User: The target is the PqqD family protein from Paenarthrobacter ilicis.

Target sequence: MKQFWYKAPAIAEAPGRGETRVALLNLQGGSPLVLLGSGAVIWDLIDGSKTQADLFHELSALFPGVEPQAMEEHLGNFLGELSRHRLAVAKPAPAASRDAT

Starting minibinder: SEKLRAFFEALMERAEVPDIDNEGLPGGYVSVELKFSEALSSLVDAYEEYLEELEEAEERDEEEIAEVRATLAEYKQVLAAEKAKEAAQ

In silico complex, binder last:
């Protein structure tokens, strides 16, 4: 069953100074998190339409100098951190495969 | 971009900046040691400070003022609810 990544509802986002940086806080509770560099990029890619594999492929295209195994490990760890801070969640799609056929 | 400067700076003061860049990707975040009510209070403070700057400007950006007021009202409601929960403990 495919898992798609969604941003949690009710998140406050504040841009930081300088490079791509963003501060995040789930308004329903949780700890704040500051995203830097690739973290801010991944955050922008999360829109409910992408699996972890989809995110991996897009990131690999954006950062072609990174070894694929390192990128996959980084992405997995990062998504886990977003989930731990209640900022993102993986959900199964409402797919036709769940129909009683 | 400067409207939430104080919130970001307050979080960064408490954060340990990791050795991160786009090429190394050992992480993409900095954890901050703040409880929810403290982080939310800093967010509200930042919005109030920004709103004051907008309202005191010689050339007022009325559209931005309205947007900031709406956002601030939402965050203040969440903060008030959180403070009420803490006071009841």
């Amino acid at each position: 069953m495919k898992q798609f990544w969604y941003k949690a509802p009710a998140i406050a986002e504040a841009p930081g100074r300088g490079e791509t940086r963003v501060a995040l806080l789930n308004l329903q509770g949780g700890s704040p998190l500051v995203l830097l560099g690739s973290g801010a990029v991944i955050w922008d890619l999360i829109d409910g339409s992408k699996t972890q594999a989809d995110l991996f492929h897009e990131l690999s295209a954006l950062f072609p100098g990174v070894e694929p195994q390192a990128m996959e490990e980084h992405l997995g760890n990062f998504l886990g951190e977003l989930s731990r801070h209640r900022l993102a969640v993986a959900k199964p799609a409402p797919a036709a495969s769940r129909d009683a056929t | 971009s400067e409207k939430l400067r104080a919130f970001f700076e307050a979080l960064m003061e408490r954060a340990e900046v990791p050795d991160i860049d786009n090429e190394g990707l050992p992480g993409g975040y900095v954890s901050v040691e703040l409880k929810f009510s403290e982080a939310l209070s800093s967010l509200v403070d930042a919005y109030e400070e920004y709103l004051e700057e907008l309202e005191e400007a010689e050339e007022r950006d009325e559209e931005e003022i309205a947007e900031v007021r709406a956002t601030l009202a939402e965050y203040k409601q969440v903060l008030a609810a959180e403070k009420a929960k803490e006071a009841a403990q």

The structures and binding effects discussed here, however plausible, are predictions rather than measurements.

The first step is Tyr29Arg in the binder. Is its predicted effect on affinity enhancing, neutral or detrimental?

Model: Detrimental. Tyr29, in a binder loop, lies against the target's Leu33, Leu35, Phe78 and Glu81. Arginine keeps those neighbours and adds a salt bridge to Glu81, yet fares worse, which suggests that this largely hydrophobic patch prefers an aromatic ring to a charge. The starting design remains the parent, the best so far, on which each swap is made.

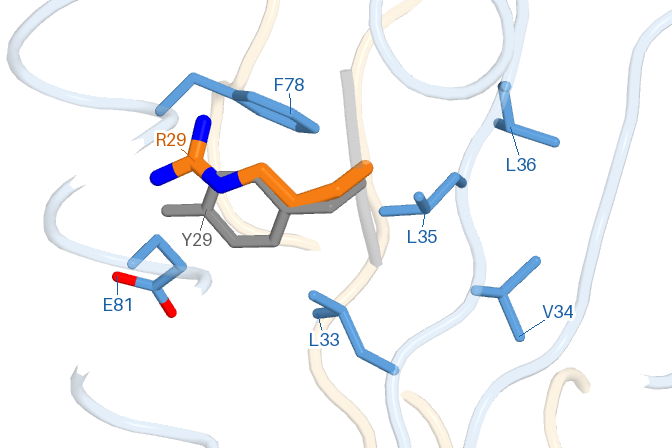
Tyr29Arg, with the old side chain in gray, the new one in orange and target residues, including Leu33, Leu35, Phe78 and Glu81, in blue. Throughout, dashed lines are the polar contacts of just the one model drawn; the text follows the consensus of the predictions, so the two can differ.

User: Tell me plainly whether Val32Gly/Phe36Val helps or harms predicted binding.

Model: Harms, badly. In the parent, loop residue Val32 touches target Pro32, while Phe36 in the second helix rests on target Leu25, Leu27 and Gly29. The variant cannot be placed reliably on the target. Both swaps remove hydrophobic surface, a likely cause, but their effects cannot be separated here.

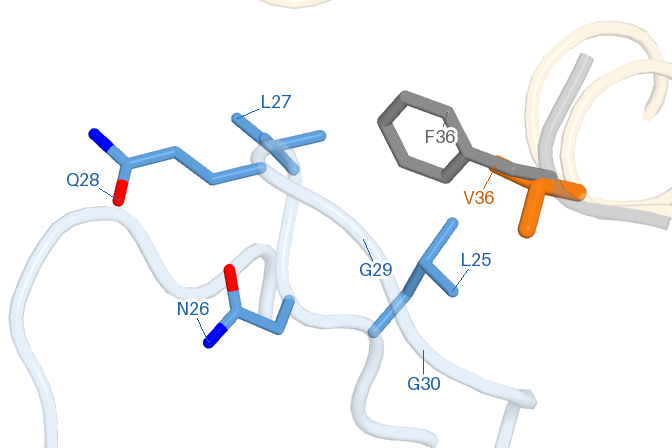
Phe36Val beside the target stretch from Leu25 to Gly30.

User: Does Tyr29Pro/Phe36Val improve or worsen modelled binding?

Model: Worsens it. No dependable bound arrangement emerges, so the new contacts are unknown. The binder gives up the rings facing target Phe78 and Leu27, and proline also constrains the loop backbone. Either swap could be responsible.

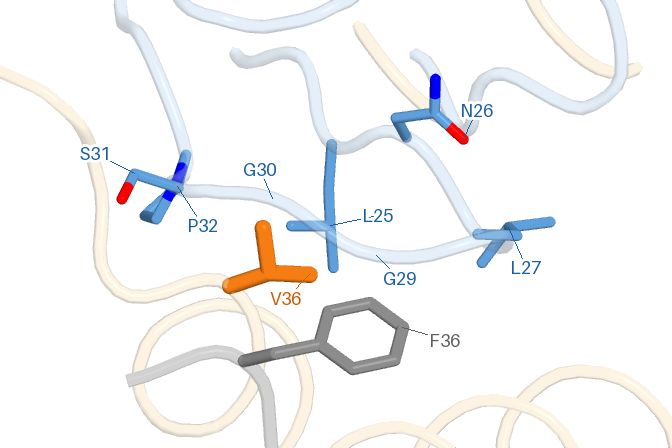
Phe36Val, with the variant laid onto the parent's pose, near target Leu25, Leu27, Gly29 and Pro32.

User: Up, down or flat: where does Leu34His send predicted binding?

Model: Down. The binder's loop residue Leu34 leans on target Pro32, and with histidine the binder's placement becomes uncertain. A polar imidazole is probably a poorer partner for proline's hydrocarbon ring.

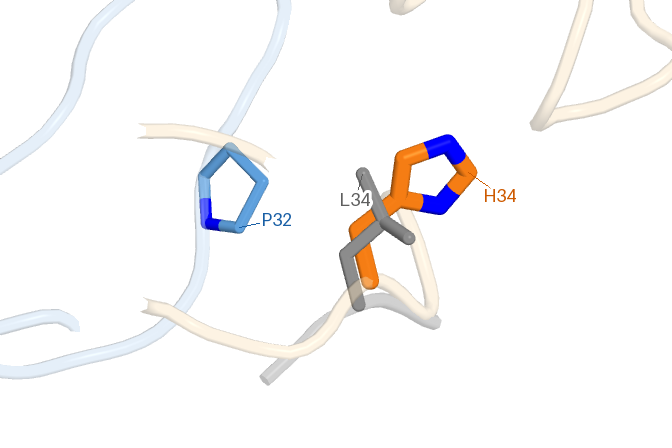
Leu34His next to target Pro32.

User: After Glu33Asn/Ser42His, is binding expected to go down?

Model: No, it goes up instead, and by a lot. Neither binder position, 33 in the loop or 42 in the second helix, holds a steady contact with the target before or after. The contacts therefore don't explain the gain, and neither swap can be credited alone. Both are carried forward in the new parent.

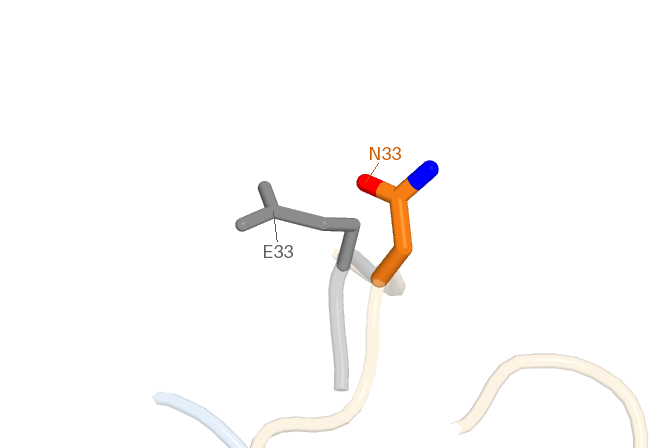
Glu33Asn, with no target residue close enough to be drawn.

User: Does Leu25Tyr/Ala39Val lose or gain predicted affinity relative to this parent?

Model: It loses a great deal. The binder's loop residue Leu25 meets target Val66 and His74, and its Ala39, in the second helix, sits against the target's Leu25 and Pro32. Both replacements are bulkier, so crowding is conceivable, but the variant has no trustworthy bound structure to confirm it.

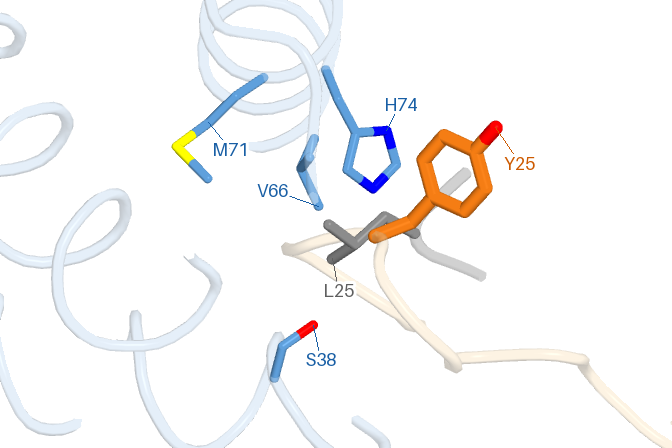
Binder swap Leu25Tyr among target Ser38, Val66, Met71 and His74.

User: Classify the computed effect of Leu4Phe on affinity: enhancing, neutral or detrimental?

Model: Detrimental. Near the binder's N-terminus, leucine and phenylalanine both touch target Ala14. The larger ring finds no new partner, and the contacts give no clear reason for the decline.

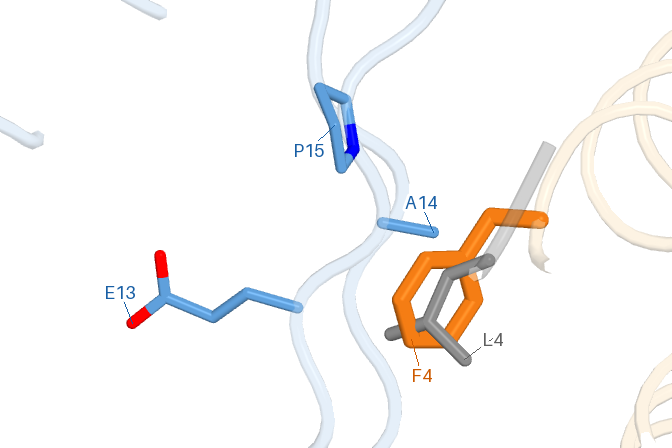
Leu4Phe alongside target Glu13, Ala14 and Pro15.

User: Is Phe36Leu predicted to help or harm binding?

Model: Harm, severely. In this parent, Phe36 spans target Leu25, Leu27, Gly29 and Gly30, whereas leucine reaches only Leu25. A new contact between binder Leu34 and target Pro32 does not compensate. Hydrophobicity alone seems insufficient: glycines leave the target loop's backbone exposed, and a long, flat side chain can lie along it.

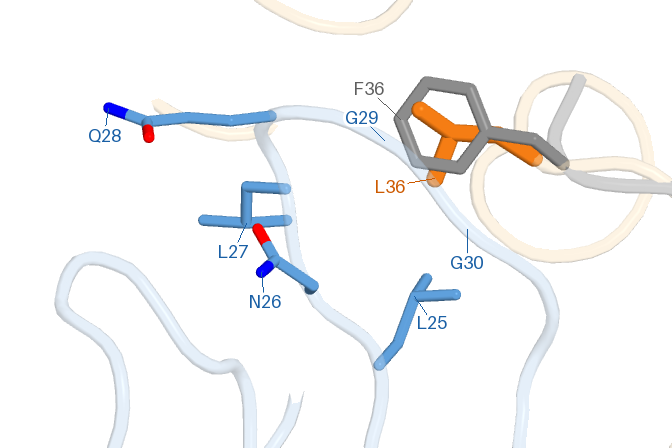
Phe36Leu facing target Leu25, Leu27, Gly29 and Gly30.

User: Can you tell me whether Leu25Phe/Gly28Tyr improves or worsens predicted binding?

Model: Worsens it, although the binder loop gains contacts. Phe25 keeps target Val66, adds Ser38, Phe63 and Met71, and hydrogen-bonds through its backbone to His74. Tyr28 retains glycine's backbone hydrogen bond with target Leu36 and also rests against that residue. Elsewhere, binder Gly27 bonds to target Ser38, and binder Leu11 meets target Ala23. These additions leave the decline unexplained, and show that more contact need not make a better design.

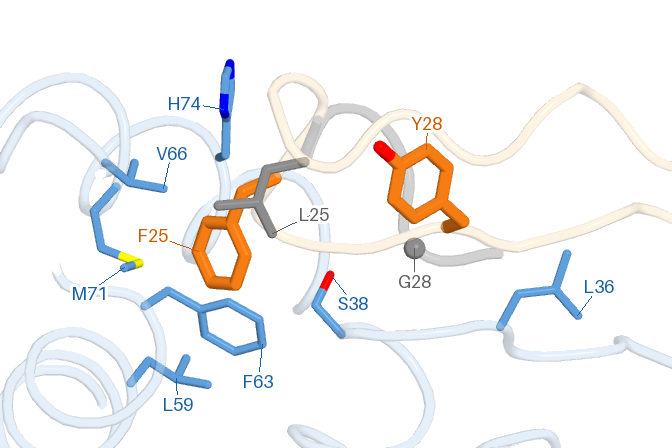
Leu25Phe/Gly28Tyr with target Leu36, Ser38, Phe63, Val66, Met71 and His74.

User: Answer with up, down or flat: how does Phe36Val alone affect modelled binding?

Model: Down, steeply. With the ring that covers target Leu25, Leu27, Gly29 and Gly30 gone, the binder has no well-defined position. This step isolates a swap previously seen only in pairs and shows it is damaging by itself, presumably because valine is too short to span that surface.

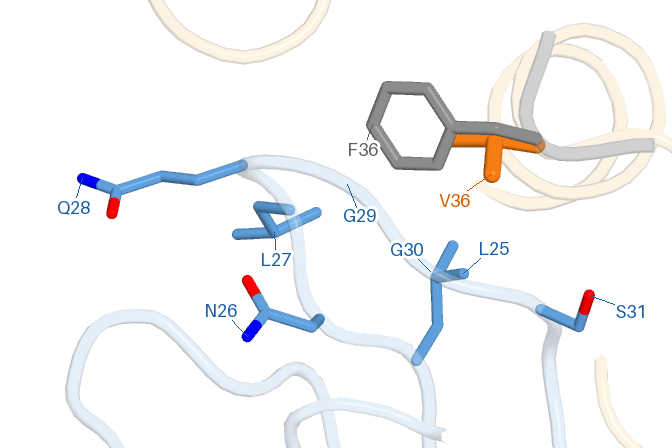
Phe36Val by the target segment from Leu25 to Ser31.

User: With Phe36Arg, does predicted binding go down?

Model: Yes, it goes down, though less than with leucine or valine. Arginine still reaches target Gly29 and Gly30 and hydrogen-bonds to the backbone of Asn26, Leu27 and Gly30. However, the ring's packing against target Leu25 and Leu27 disappears, and binder Ala39 parts from target Leu25 and Pro32. Length and hydrogen bonds appear to replace only part of what phenylalanine supplies.

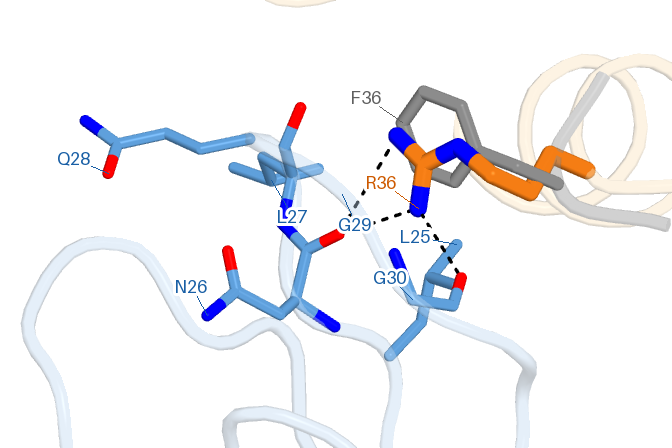
Phe36Arg with target Asn26, Leu27, Gly29 and Gly30.

User: Is Arg5Tyr expected to lose or gain affinity against the parent?

Model: It gains substantially. Arg5, in the binder's first helix, puts a positive charge near target Arg17. Tyrosine instead lies along target Pro15, Gly16 and Arg17, so the likely benefit is that repulsion gives way to packing. Nearby contacts shift too: binder Phe8 and Leu34 pick up target Leu36 and Pro32 respectively, while binder Leu4 and Leu43 ease away from target Ala14 and Ala12. Tyr5 joins Asn33 and His42 in the parent.

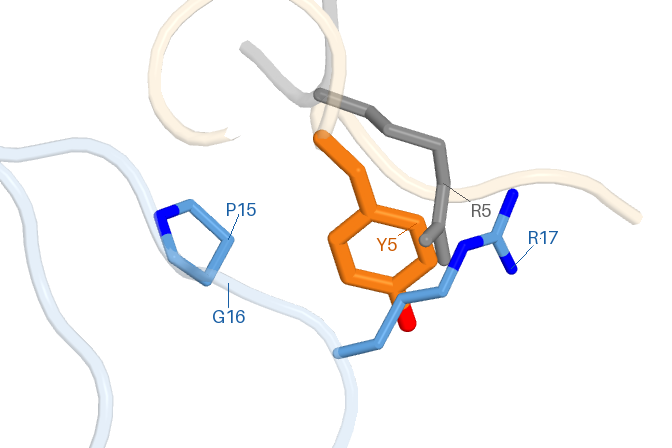
Arg5Tyr beside target Pro15, Gly16 and Arg17.

User: Is Met12Phe enhancing, neutral or detrimental for predicted affinity?

Model: Strongly detrimental. Met12 in the first helix rests on target Val34, but phenylalanine contacts target Leu36 instead. Despite some new contacts elsewhere, binder Phe8, Leu11 and Leu40 lose target Leu36, Val34 and Leu25 respectively. A rigid ring may disturb packing that flexible methionine accommodates.

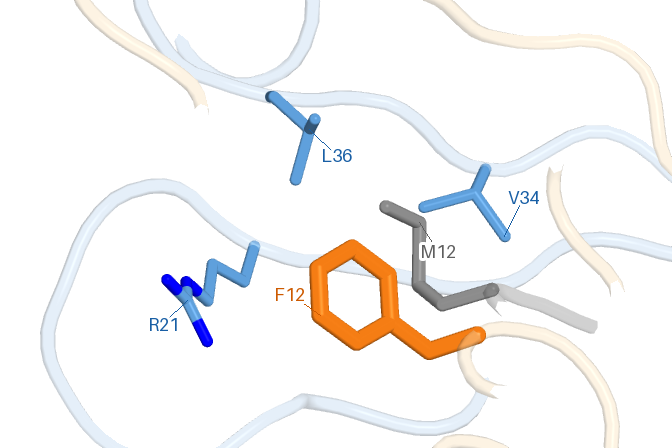
Met12Phe near target Arg21, Val34 and Leu36.

User: Plainly, does Phe8Gln/Tyr75Met help or harm computed binding?

Model: Harms, greatly. The binder's Phe8 nestles among target Pro15, Gly16, Arg21, Val22, Ala23, Val34 and Leu36, of which glutamine keeps just Gly16 and Ala23. In the binder's third helix, Tyr75 covers target Ala12 and Leu27, while methionine only grazes Leu27. Both swaps shed aromatic packing, and either could account for much of the loss.

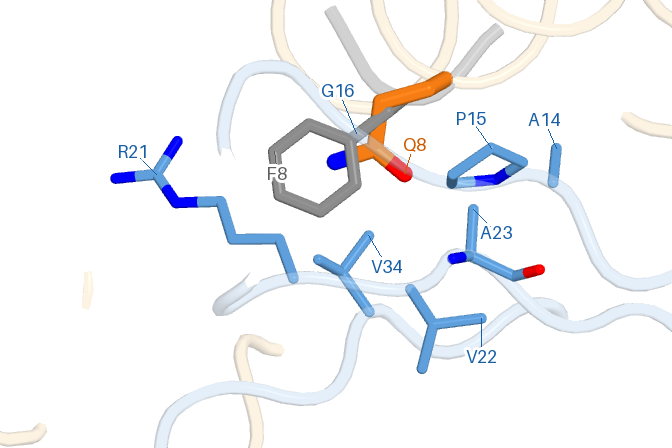
Phe8Gln among target Pro15, Gly16, Arg21, Ala23 and Val34.

User: Does Leu4Trp/Ala39Val improve or worsen binding in the predictions?

Model: Worsens it markedly. Tryptophan settles against target Ala14 and Pro15, which Leu4 only brushes in this parent, and valine keeps alanine's partners, target Leu25 and Pro32. Other contacts rearrange, and the losses include binder Tyr5 with target Gly16, binder Phe8 with target Leu36, and the salt bridge from binder Glu9 to target Arg17. Added bulk at either site may nudge the first helix out of place.

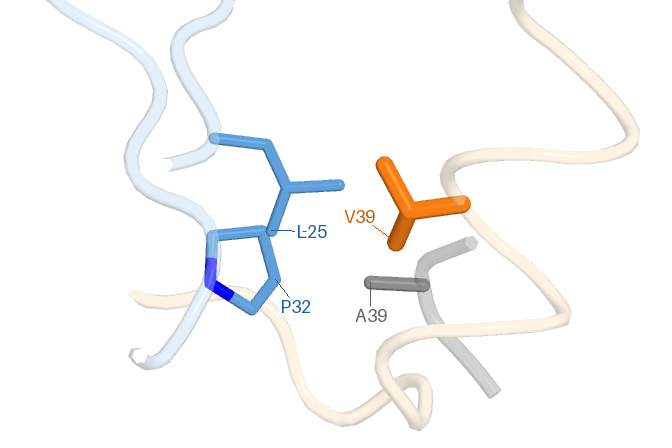
Ala39Val against target Leu25 and Pro32.

User: Is predicted binding up, down or flat with Phe7Gln?

Model: Far down. Phe7 in the first helix covers target Ala14 and Ala23, whereas glutamine makes no lasting contact. Binder Phe8 also loses target Leu36, and binder Leu11 loses target Pro32 and Val34. The alanines offer a low, nonpolar surface, and a ring there probably helps seat the whole helix.

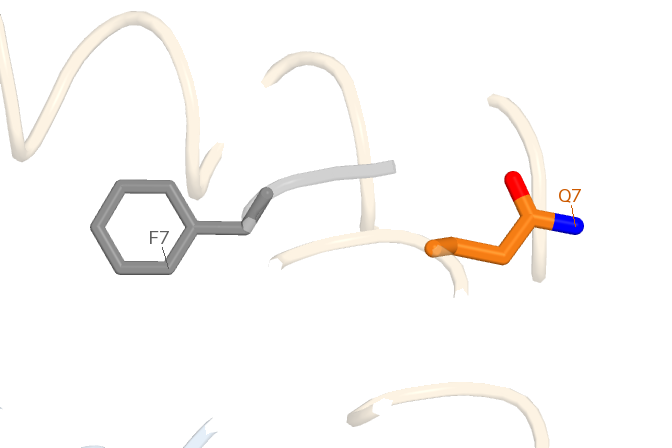
Phe7Gln, with the old binder laid onto the new pose and no target residue near enough to be drawn.

User: After Ala10Val, does modelled binding drop?

Model: No, it stays about level. Neither side chain at this first-helix position steadily touches the target, which may be why the extra bulk is tolerated. Binder Leu4 gains a contact with target Pro15 to no clear benefit, and the parent keeps Ala10.

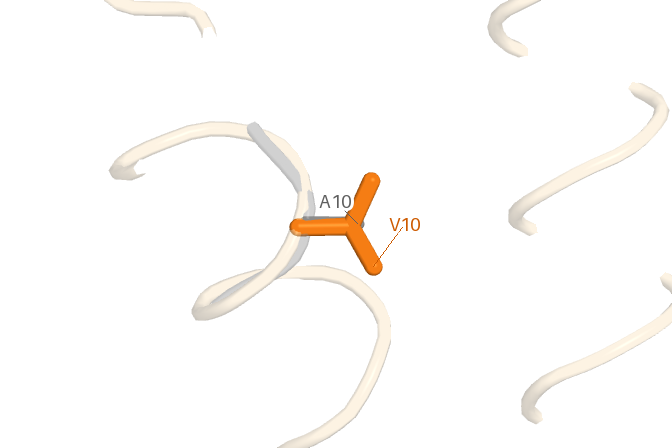
Ala10Val, with no target residue within drawing range.

User: Relative to the parent, does Phe7Tyr/Val30Pro lose or gain computed affinity?

Model: It loses heavily. Tyrosine preserves the contacts of Phe7 with target Ala14 and Ala23. In the binder loop, proline still touches target Leu36, but valine's backbone hydrogen bond with target Val34 is gone. Proline has no amide hydrogen to donate, making it the likelier cause, though the paired swaps leave that unproven.

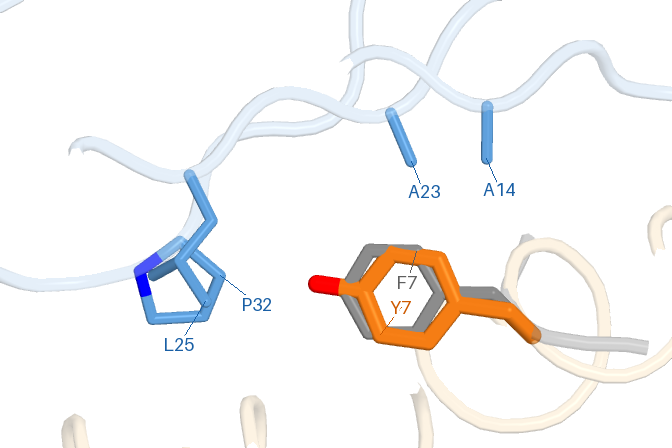
Phe7Tyr with target Ala14, Ala23, Leu25 and Pro32.

User: How would you classify the predicted effect of Phe8Ile/Glu23Asp: enhancing, neutral or detrimental?

Model: Detrimental, by a wide margin. Isoleucine holds much of the site that binder Phe8 occupies but misses target Pro15 and Leu36. The binder's loop residue Glu23 skims target Phe63 and Val66, and the shorter aspartate has no steady contact. Incomplete filling of the Phe8 site would fit the glutamine variant too, but neither step changes that position alone.

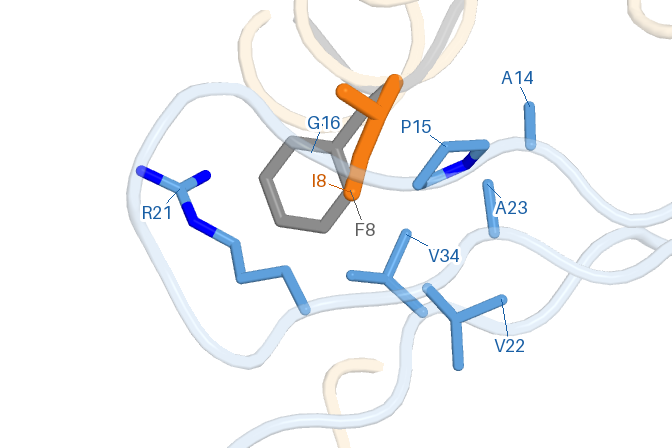
Phe8Ile amid target Pro15, Gly16, Arg21, Val22, Ala23 and Val34.

User: Which design is best overall, and what does this target want from a binder?

Model: The best carries Arg5Tyr/Glu33Asn/Ser42His. It is predicted to bind far better than the starting design, with a confidently modelled interface.

Final sequence: SEKLYAFFEALMERAEVPDIDNEGLPGGYVSVNLKFSEALSHLVDAYEEYLEELEEAEERDEEEIAEVRATLAEYKQVLAAEKAKEAAQ

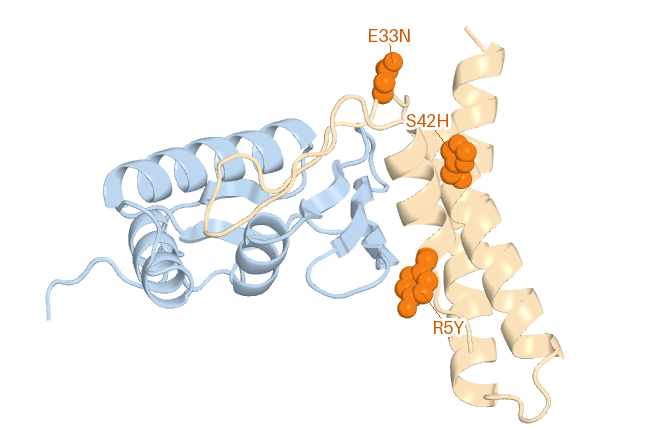
The whole final complex, with the target in pale blue, the binder in pale orange and the side chains that differ from the start as orange spheres.

The predictions favor an aromatic face on the binder's first helix: Tyr5 along target Pro15 to Arg17, Phe7 over target Ala14 and Ala23, and Phe8 stretching from target Pro15 to Val34 and Leu36. Binder Leu11 and a flexible Met12 add nonpolar cover for target Val34, while binder Glu9 pairs with target Arg17.

In the binder loop, they favor keeping the backbone hydrogen bonds from Gly28 and Val30 to target Leu36 and Val34. Binder Tyr29 suits target Leu33, Phe78 and Glu81, offering both a ring and a hydrogen bond to the glutamate, and the binder's nonpolar Val32 and Leu34 suit target Pro32. In the second helix, Phe36 does better than leucine, valine or arginine, apparently because it both covers target Leu25 and Leu27 and reaches Gly29 and Gly30. Binder Ala39, Leu40 and Tyr75 complete the packing around those target leucines. Binder Asn33 and His42 are favored as a pair, for reasons the contacts do not reveal.

The predictions argue against a positive charge at binder position 5, arginine at 29, polar replacements at 7 or 34, and phenylalanine at 4 or 12. With less certainty, since these swaps come only in pairs, they also disfavor smaller residues at 8, proline at 29 or 30, and extra bulk at 25, 28 or 39.